A phenylalanine is the most distinctive residue of this site: a flat, greasy ring, with tyrosine, proline and isoleucine close by in the sequence and a lysine just beyond. What should a binder place against it, and against its more polar surroundings? The steps below work through that question one at a time.

The target is a bacterial pyridoxamine 5'-phosphate oxidase family protein, possibly one domain of it. The binder is a 66-residue minibinder. Every structure and every outcome here is computed; nothing has been measured at the bench.

Target sequence: MKLSNYFDKVKGFGTLSTADSKGNVNASAISKPFVVDEGTVAFVMTNNLTHRNLRSNPRAAYFFIEKSEKYDGVRLHLTKIRESRDMAAIEEIRKKRYPIFSTKYSQASKYAVYFNVDKVLPLVAAGVLKRGVTQQ

Starting binder sequence: NEELKKLAKELADIIYPDPGWSDIIDNGYQIAHIAYANGDLTEKEYKEVGQVLDWAYDEVLRRKAQ

Predicted complex (target, then binder):
Amino acid sequence: MKLSNYFDKVKGFGTLSTADSKGNVNASAISKPFVVDEGTVAFVMTNNLTHRNLRSNPRAAYFFIEKSEKYDGVRLHLTKIRESRDMAAIEEIRKKRYPIFSTKYSQASKYAVYFNVDKVLPLVAAGVLKRGVTQQ
Amino acid sequence: NEELKKLAKELADIIYPDPGWSDIIDNGYQIAHIAYANGDLTEKEYKEVGQVLDWAYDEVLRRKAQ
């Protein structure tokens, strides 16, 4: 399954986890990634803790759980490869993943941050939860 | 609108003492985006949440400039 198709069609909730160079971890809610290609995703960020951590430690983990009773989803292991302040790039991502937003946040979203997709992992093993959740 | 301004002030009161207050607001915007994209908020509700967050952000900045 292609990540672009998956994130275009599946609703859910995601977090992005980062750490500073000392290993102090953070996890924040974040909208679904923009899929550049099957090996590359991007997020728009302000100068928040997530973004600041990525300056000294390029590793991140994206956790995504689907809006369903199946507990399906994906985990992405990511490495930051570049970022851009190009407003055209930011706007392309924003239109796709952030369709309507307040004026203050729109003006504060200042970085397109690009990641290699190091791994794509299922959230749960296939079939493990089907019997436990829906069989009653 | 007066109810939304009241909510923004209450939010500012809660987050103002936290050195990570701006990250708290940023996370709120992200949750609002996710909720709207998932169909859990109407467009009106989404805009109202955004307005409350905008006003709370401005209020905290105003207090810190004092």
């Amino acid at each position: 399954m292609k990540l672009s198709n998956y994130f275009d069609k599946v609703k859910g909730f995601g977090t992005l986890s980062t750490a500073d160079s000392k290993g102090n971890v953070n996890a924040s809610a974040i909208s679904k990634p923009f899929v550049v290609d099957e090996g590359t995703v991007a997020f728009v960020m302000t100068n928040n803790l997530t973004h600041r951590n990525l300056r000294s430690n390029p590793r991140a983990a994206y956790f995504f759980i689907e809006k369903s009773e199946k507990y399906d989803g994906v985990r992405l292991h990511l490495t930051k490869i570049r970022e851009s302040r190009d407003m055209a790039a930011i706007e392309e991502i924003r239109k796709k993943r952030y369709p309507i937003f307040s004026t203050k946040y729109s003006q504060a979203s200042k970085y397109a941050v690009y990641f290699n997709v190091d791994k794509v992992l299922p959230l749960v093993a296939a079939g493990v939860l089907k019997r436990g959740v829906t069989q009653q | 609108n007066e109810e939304l301004k009241k909510l923004a002030k209450e939010l500012a009161d809660i987050i103002y003492p936290d050195p990570g207050w701006s990250d708290i607001i940023d996370n709120g915007y992200q949750i609002a985006h996710i909720a709207y994209a998932n169909g859990d908020l109407t467009e009106k509700e989404y805009k109202e949440v955004g307005q409350v967050l905008d006003w709370a952000y401005d209020e905290v900045l105003r207090r810190k400039a004092q």

The phenylalanine is target Phe101. In the starting model, binder helix 2 lies across it with Tyr29 and His33, and helix 3 reaches it with Tyr46. Around this center, binder Asp54 and Asp58 meet target Lys104, Asn38 and Asp40 meet target Lys67, and Ile34 sits against target Phe13 and Ile30. This start is the first baseline. A replacement joins the baseline only when its variant is predicted to do better.

**Step 1: positions 26 and 46**

Q: Which direction does the predicted affinity for the target move with aspartate 26 to tyrosine and tyrosine 46 to arginine?

A: Downward, by a plain margin, so the baseline stays as it was. Asp26, on helix 2, hydrogen-bonds to target Thr46 and Asn48; Tyr26 rests on Thr46 and Ala108 instead. On helix 3, Tyr46 touches target Ile100 and Phe101 and hydrogen-bonds to the backbone of Ile100, while Arg46 keeps only Phe101. The lost hydrogen bonds may explain the drop, but the two replacements are not separated.

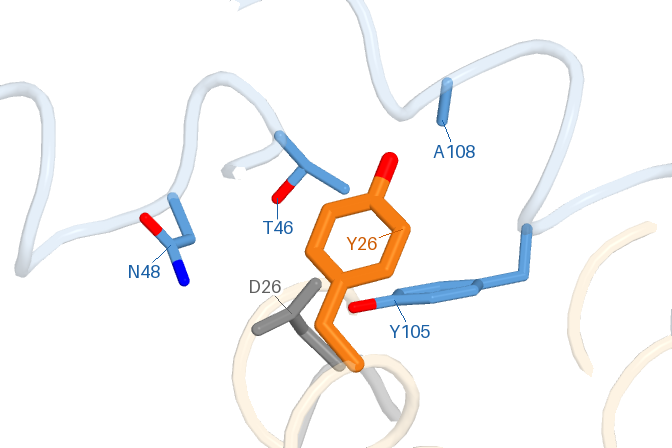
Aspartate 26 to tyrosine, with the old side chain gray, the new one orange, and target Thr46, Asn48, Tyr105 and Ala108 blue. In every panel, a dashed line is a polar contact in that particular model; the text counts only contacts that most of the models share.

**Step 2: position 33**

Q: Is the histidine 33 to methionine variant a weaker or stronger partner for the target?

A: Stronger, it is predicted, by a plain margin, and Met33 joins the baseline. His33 sits mid-interface on helix 2, against target Tyr98, Phe101 and Tyr105. Met33 keeps all three and adds Ser31. A likely reason is that methionine's long, nonpolar side chain suits this largely aromatic pocket better than the more polar histidine.

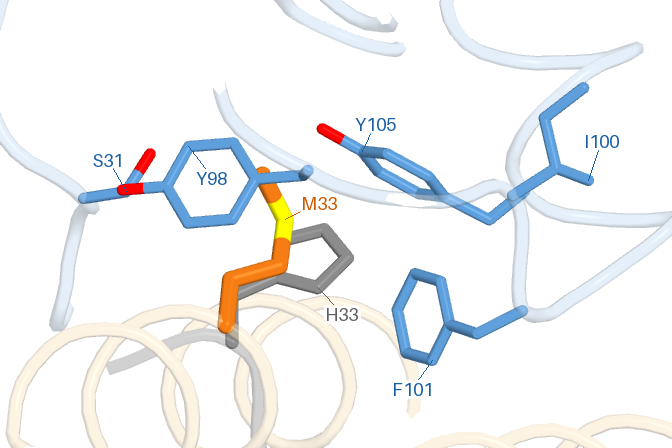
Histidine 33 to methionine, with target Ser31, Tyr98, Ile100, Phe101 and Tyr105.

**Step 3: positions 5 and 46**

Q: Where does the variant with lysine 5 to arginine and tyrosine 46 to phenylalanine land relative to the baseline?

A: Above it, in predicted binding, by a plain margin; both replacements are carried forward. Residue 5, on helix 1, has no lasting contact with the target before or after. Tyr46 touches target Pro99 and Phe101 and hydrogen-bonds to the backbone of Pro99. Phe46 gives up that bond but touches Tyr98 as well as Pro99 and Phe101. The gain perhaps reflects a fully nonpolar ring suiting this greasy patch, though the pair is tested only together.

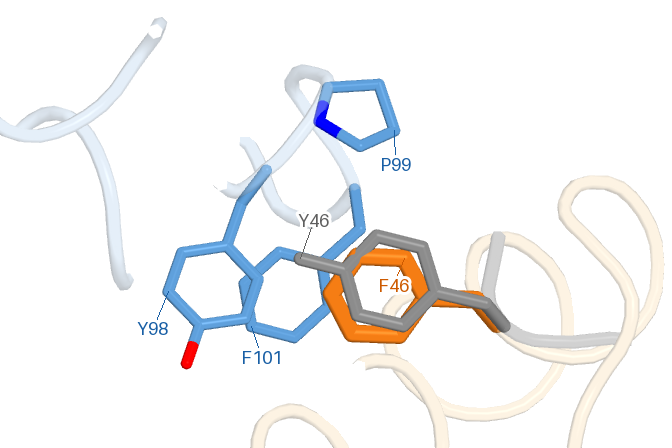
Tyrosine 46 to phenylalanine, with target Tyr98, Pro99 and Phe101.

**Step 4: positions 36, 38 and 46**

Q: Kindly let me know what you would expect tyrosine 36 to leucine, asparagine 38 to phenylalanine and phenylalanine 46 to tyrosine to do to the strength of binding, if anything.

A: Probably weaken it, and by a large margin according to the prediction; the baseline is unchanged. In that baseline, Tyr36 lies against target Tyr98 and Pro99. The Asn38 side chain hydrogen-bonds to the backbone of Gly12, and its own backbone bonds to Lys67. For the variant, the model cannot place the binder reliably, so there are no new contacts to interpret. Nor can the loss be assigned to any one of the three.

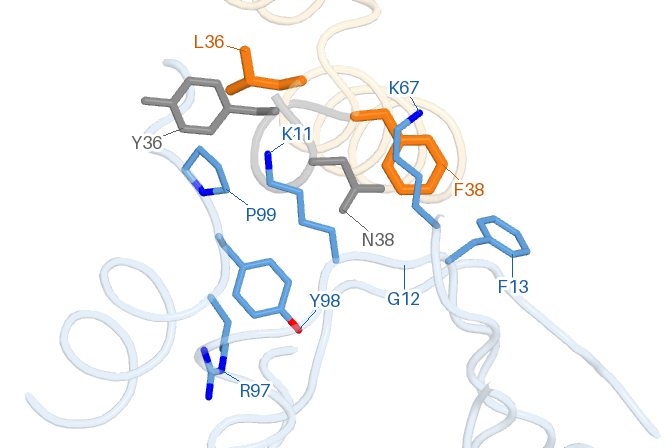
Tyrosine 36 to leucine and asparagine 38 to phenylalanine, with target Lys11, Gly12, Phe13, Lys67, Arg97, Tyr98 and Pro99.

**Step 5: positions 47 and 54**

Q: If you can, please tell me: with lysine 47 to arginine and aspartate 54 to serine, does the binder become less sticky toward the target?

A: Yes, much less sticky, by prediction, and the baseline stands. Both residues are on helix 3. Asp54 hydrogen-bonds to target Ser102 and to the backbone of Thr103 and Lys104; Ser54 loses all of these and only grazes Lys104. Arg47 has a fainter hold on Phe101 than Lys47 had. Serine is shorter than aspartate and lacks the negative charge that suits Lys104, which may account for much of the loss, although position 47 changes too.

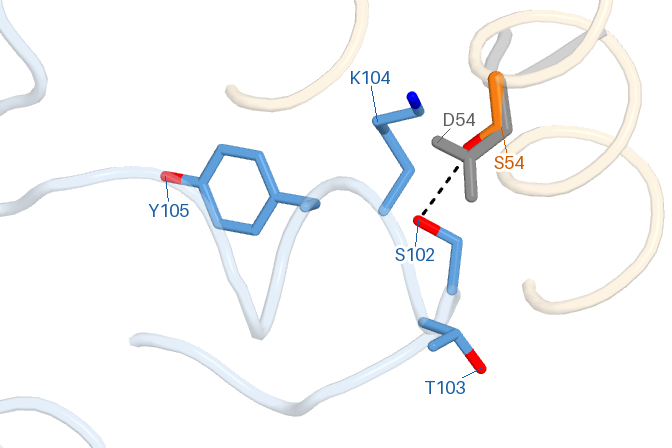
Aspartate 54 to serine, with target Ser102, Thr103, Lys104 and Tyr105.

**Step 6: positions 23, 34 and 43**

Q: Real talk, are aspartate 23 to asparagine, isoleucine 34 to histidine and glutamate 43 to asparagine bad news for binding?

A: Yes, predicted binding suffers badly, and the baseline holds. Asn23 keeps the hydrogen bond to the backbone of target Leu49. His34 still touches Phe13, Ile30 and Ser31, and even gains hydrogen bonds to the backbone of Gly12, Gly14 and Ile30. Asn43 loses Glu43's contact with Pro99. A polar ring may suit the spot beside Phe13 and Ile30 less well than isoleucine, but with three changes at once this remains tentative.

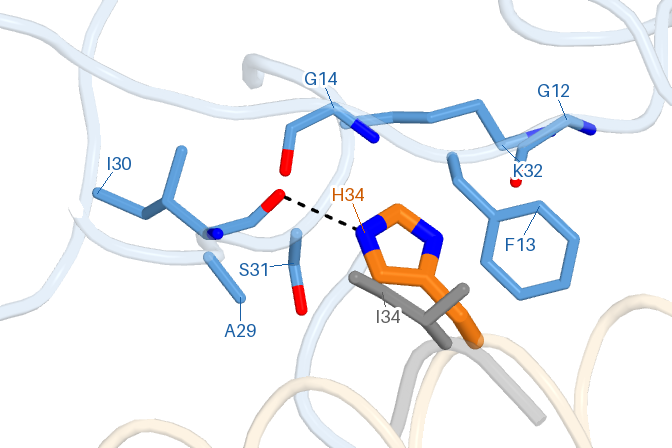
Isoleucine 34 to histidine, with target Gly12, Phe13, Gly14, Ala29, Ile30, Ser31 and Lys32.

**Step 7: positions 37, 49 and 57**

Q: Which direction does the predicted affinity move with alanine 37 to glutamate, valine 49 to alanine and tyrosine 57 to serine?

A: Upward, by a plain margin, and all three replacements join the baseline. Ala37, on helix 2, has only slight contact with target Lys11 and Tyr98. Glu37 forms a salt bridge with Arg97 and a hydrogen bond to Ser31. Residue 49 does not engage the target either way, and Ser57 still touches Lys104 as Tyr57 did. The new pairing of opposite charges is a plausible source of the gain, though no variant isolates it.

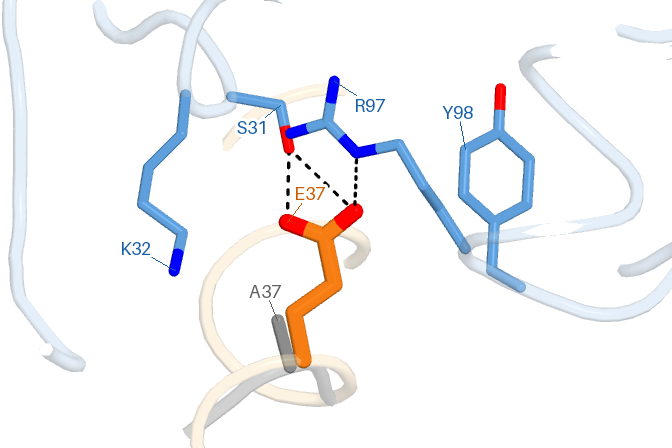
Alanine 37 to glutamate, with target Ser31, Lys32, Arg97 and Tyr98.

**Step 8: positions 3 and 38**

Q: Is the variant with glutamate 3 to arginine and asparagine 38 to aspartate a weaker or stronger partner for the target?

A: Apparently neither: it is predicted to bind about as well as the baseline, which is kept. Residue 3 stays clear of the target in both versions. Asp38 preserves the hydrogen bonds to Gly12 and Lys67 and adds contact with Lys11. Elsewhere, Glu37 loses its hydrogen bond to Ser31. Gains and losses are both small here, in keeping with a level result.

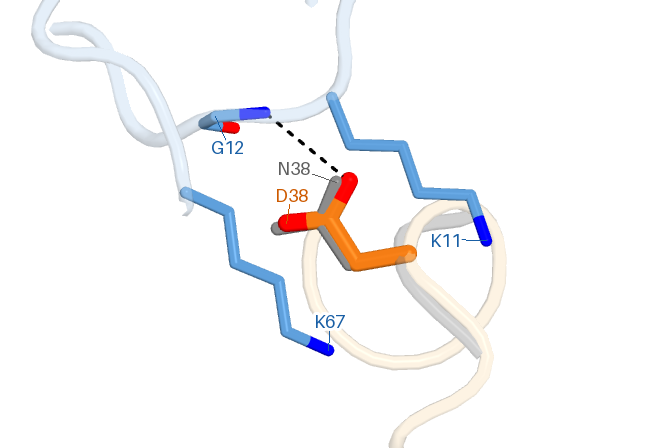
Asparagine 38 to aspartate, with target Lys11, Gly12 and Lys67.

**Step 9: position 33**

Q: Where does the methionine 33 to alanine variant land relative to the baseline?

A: Far below it, in predicted binding, so Met33 stays. Met33 touches target Tyr98, Phe101 and Tyr105; Ala33 loses all three and merely grazes Ser31. The likely reason is size: alanine is too short to fill the space among these rings.

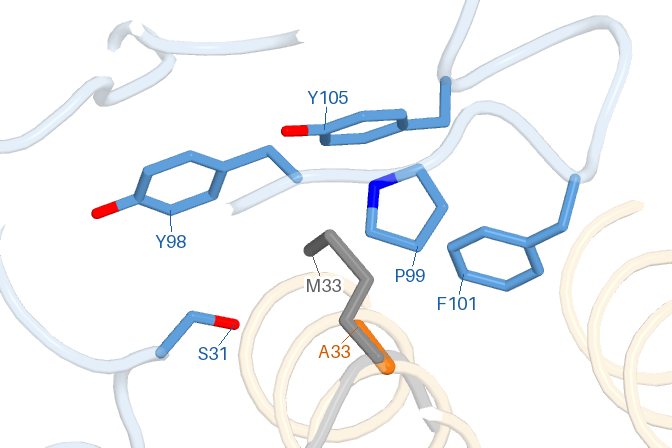
Methionine 33 to alanine, with target Ser31, Tyr98, Pro99, Phe101 and Tyr105.

**Step 10: position 33**

Q: Kindly let me know what you would expect methionine 33 to tyrosine to do to the strength of binding, if anything.

A: Probably weaken it, and the predicted drop is large; Met33 stays. Yet Tyr33 keeps the contacts with target Tyr98, Phe101 and Tyr105, adds Pro99, and hydrogen-bonds to the backbone of Pro99. Nearby, Tyr36 loses Tyr98. The contacts do not explain so large a fall, and a longer contact list is clearly no guarantee of a better prediction.

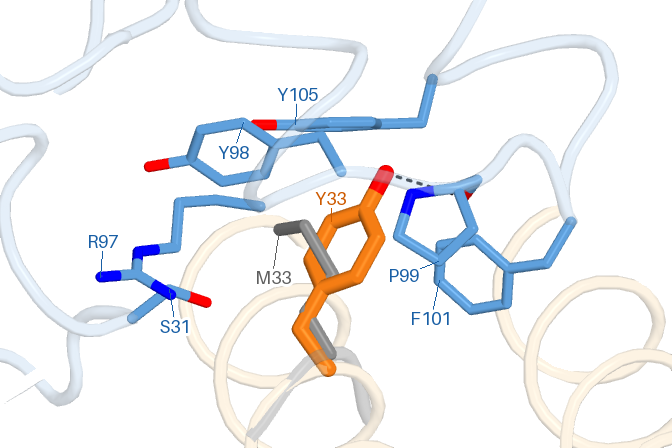
Methionine 33 to tyrosine, with target Ser31, Arg97, Tyr98, Pro99, Phe101 and Tyr105.

**Step 11: position 54**

Q: If you can, please tell me: with aspartate 54 to tyrosine, does the binder become less sticky toward the target?

A: Yes, far less sticky, by prediction, and Asp54 remains in the baseline. Tyr54 still touches target Lys104, but the hydrogen bonds to Ser102 and to the backbone of Thr103 and Lys104 are gone. This is a single replacement, so the loss traces to position 54. Tyrosine is bulky and uncharged, and probably cannot stand in for a compact, negative aspartate.

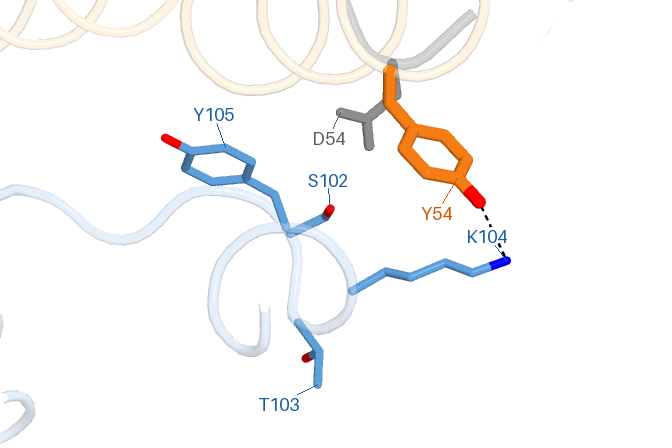
Aspartate 54 to tyrosine, with target Ser102, Thr103, Lys104 and Tyr105.

**Step 12: position 34**

Q: Real talk, is isoleucine 34 to serine bad news for binding?

A: Yes, predicted binding suffers, by a plain margin, and Ile34 stays. Ile34 touches target Phe13, Ile30 and Ser31; Ser34 keeps only Phe13. New polar contacts appear elsewhere, including a salt bridge from Asp23 to Arg52, without making up the difference. Serine is small and polar, so it probably covers this greasy spot poorly.

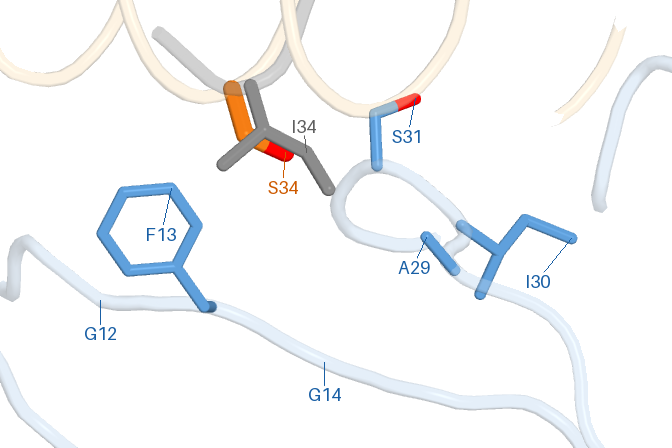
Isoleucine 34 to serine, with target Gly12, Phe13, Gly14, Ala29, Ile30 and Ser31.

**Step 13: position 38**

Q: Which direction does the predicted affinity move with asparagine 38 to aspartate, this time alone?

A: Downward, by a large margin, so Asn38 stays. Asp38 keeps its side-chain hydrogen bond to the backbone of target Gly12, and its own backbone bonds to both Lys11 and Lys67. Tyr36 loses Tyr98, and Glu37 loses its hydrogen bond to Ser31. A negative charge near two lysines might look favorable, and the contacts do not account for the fall. Nor do they show why the same replacement comes out level alongside arginine 3.

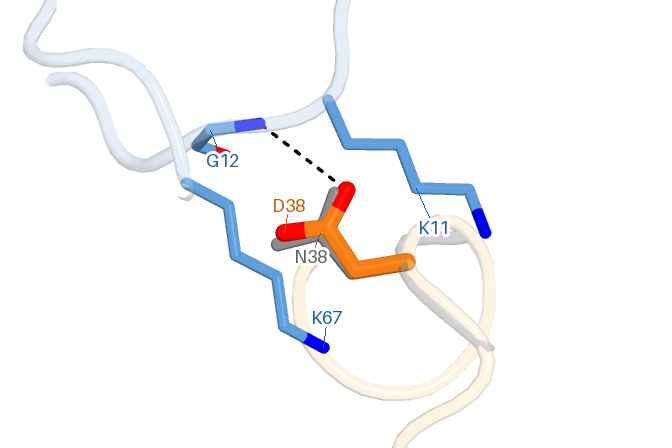
Asparagine 38 to aspartate on its own, with target Lys11, Gly12 and Lys67.

**Step 14: positions 46 and 54**

Q: Is the variant with phenylalanine 46 to glutamine and aspartate 54 to valine a weaker or stronger partner for the target?

A: Much weaker, it is predicted, and the baseline is unchanged. Gln46 swaps Phe46's contacts with target Tyr98, Pro99 and Phe101 for contact with Ile100 and a hydrogen bond to its backbone. Val54 touches Lys104 but loses all of Asp54's hydrogen bonds. Valine has neither charge nor polarity to offer here, a probable part of the loss; the share due to glutamine 46 is unknown.

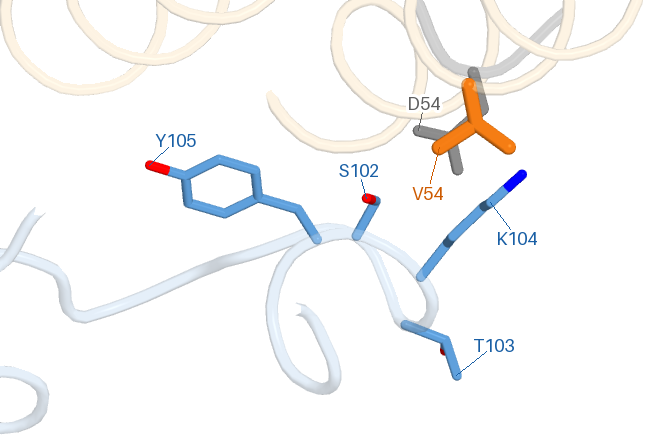
Aspartate 54 to valine, with target Ser102, Thr103, Lys104 and Tyr105.

**Step 15: positions 38 and 46**

Q: Where does the variant with asparagine 38 to aspartate and phenylalanine 46 to methionine land relative to the baseline?

A: Far below it, by prediction, so Asn38 and Phe46 both stay. The binder's placement is too uncertain to read any contacts from it. Aspartate 38 alone already gives a large predicted loss, so this result says little about methionine at position 46.

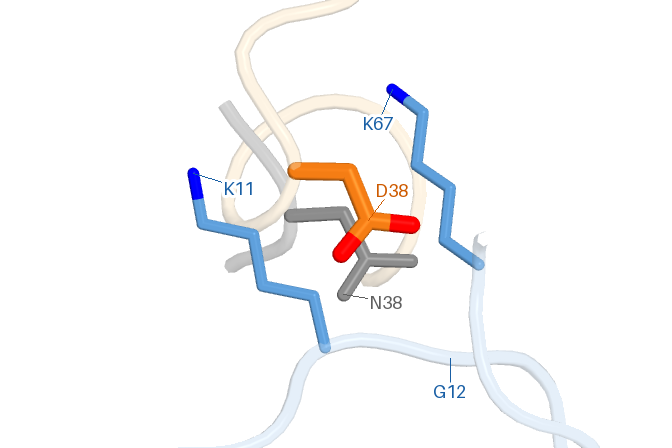
Asparagine 38 to aspartate, from the variant that also carries methionine 46, with target Lys11, Gly12 and Lys67.

**Step 16: positions 36 and 50**

Q: Kindly let me know what you would expect tyrosine 36 to phenylalanine and glycine 50 to serine to do to the strength of binding, if anything.

A: Probably weaken it, by a large margin in the prediction; the baseline holds. Phe36 touches target Pro99 and Ile100 but leaves Tyr98, while Ser50 makes firmer contact with Ser102 than Gly50 did. Elsewhere, Tyr29 loses Phe101, a central contact. The two replacements are not separated, and the contacts do not show which one matters.

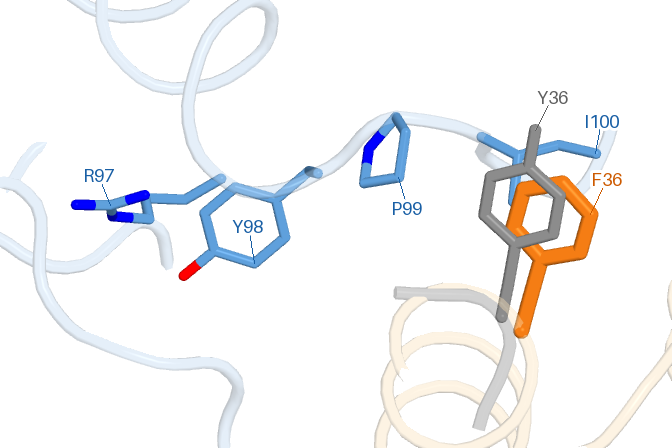
Tyrosine 36 to phenylalanine, with target Arg97, Tyr98, Pro99 and Ile100.

**Step 17: position 54**

Q: If you can, please tell me: with aspartate 54 to arginine, does the binder become less sticky toward the target?

A: Yes, far less sticky, by prediction, and Asp54 stays. Arg54 keeps no lasting contact with the target, and Tyr29 loses Ser102 and Tyr105. The likely reason is charge: a positive arginine should repel target Lys104, where aspartate attracts it.

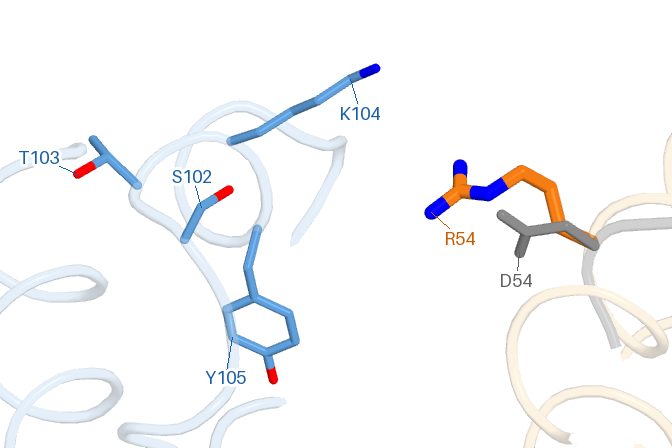
Aspartate 54 to arginine, with target Ser102, Thr103, Lys104 and Tyr105.

**The best design**

The best design overall is the baseline set at Step 7. It differs from the start by arginine 5, methionine 33, glutamate 37, phenylalanine 46, alanine 49 and serine 57, and it is predicted to bind far better than the start.

Final binder sequence: NEELRKLAKELADIIYPDPGWSDIIDNGYQIAMIAYENGDLTEKEFKEAGQVLDWASDEVLRRKAQ

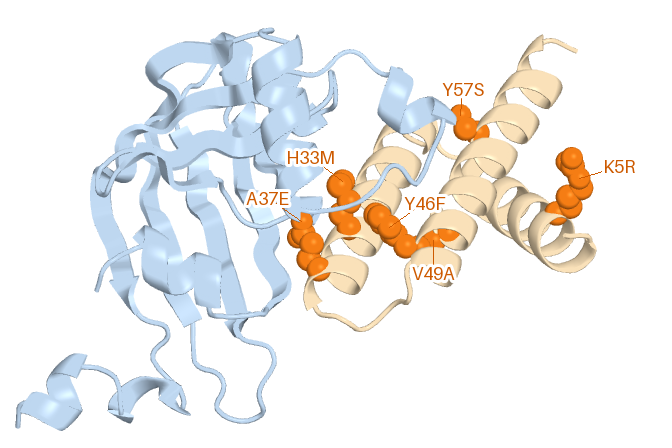
The whole final complex, with the target pale blue, the binder pale orange, and the side chains that differ from the start shown as orange spheres.

**What this target wants from a binder**

Q: Which positions carry the interface, what does each need, and what is best avoided?

A: The predictions favor a greasy center with a charged and polar rim. At position 33, facing target Tyr98, Phe101 and Tyr105, they favor methionine over histidine, alanine and tyrosine. At position 34, beside Phe13 and Ile30, they favor isoleucine; serine does worse alone, and histidine does worse in company. At position 46, phenylalanine appears in the best design, but every test there comes with other changes, so the preference is provisional.

On the rim, aspartate 54 has the firmest support. Tyrosine and arginine each fail there alone, and serine and valine fail in combinations, so the predictions favor a short, negative side chain facing Ser102 and Lys104. Glutamate 37, opposite Arg97, is promising but not isolated. Asparagine 38 is the safer choice near Gly12 and Lys67, since aspartate scores far lower alone yet level beside arginine 3. Tyrosine 36 and aspartate 26 are also best kept, on weaker evidence, because their replacements were tested only in groups.

What the predictions disfavor is a side chain too small or too polar for the greasy center, and the loss of aspartate's negative charge beside Lys104. They also warn against counting contacts: tyrosine 33 gains some and still falls far behind.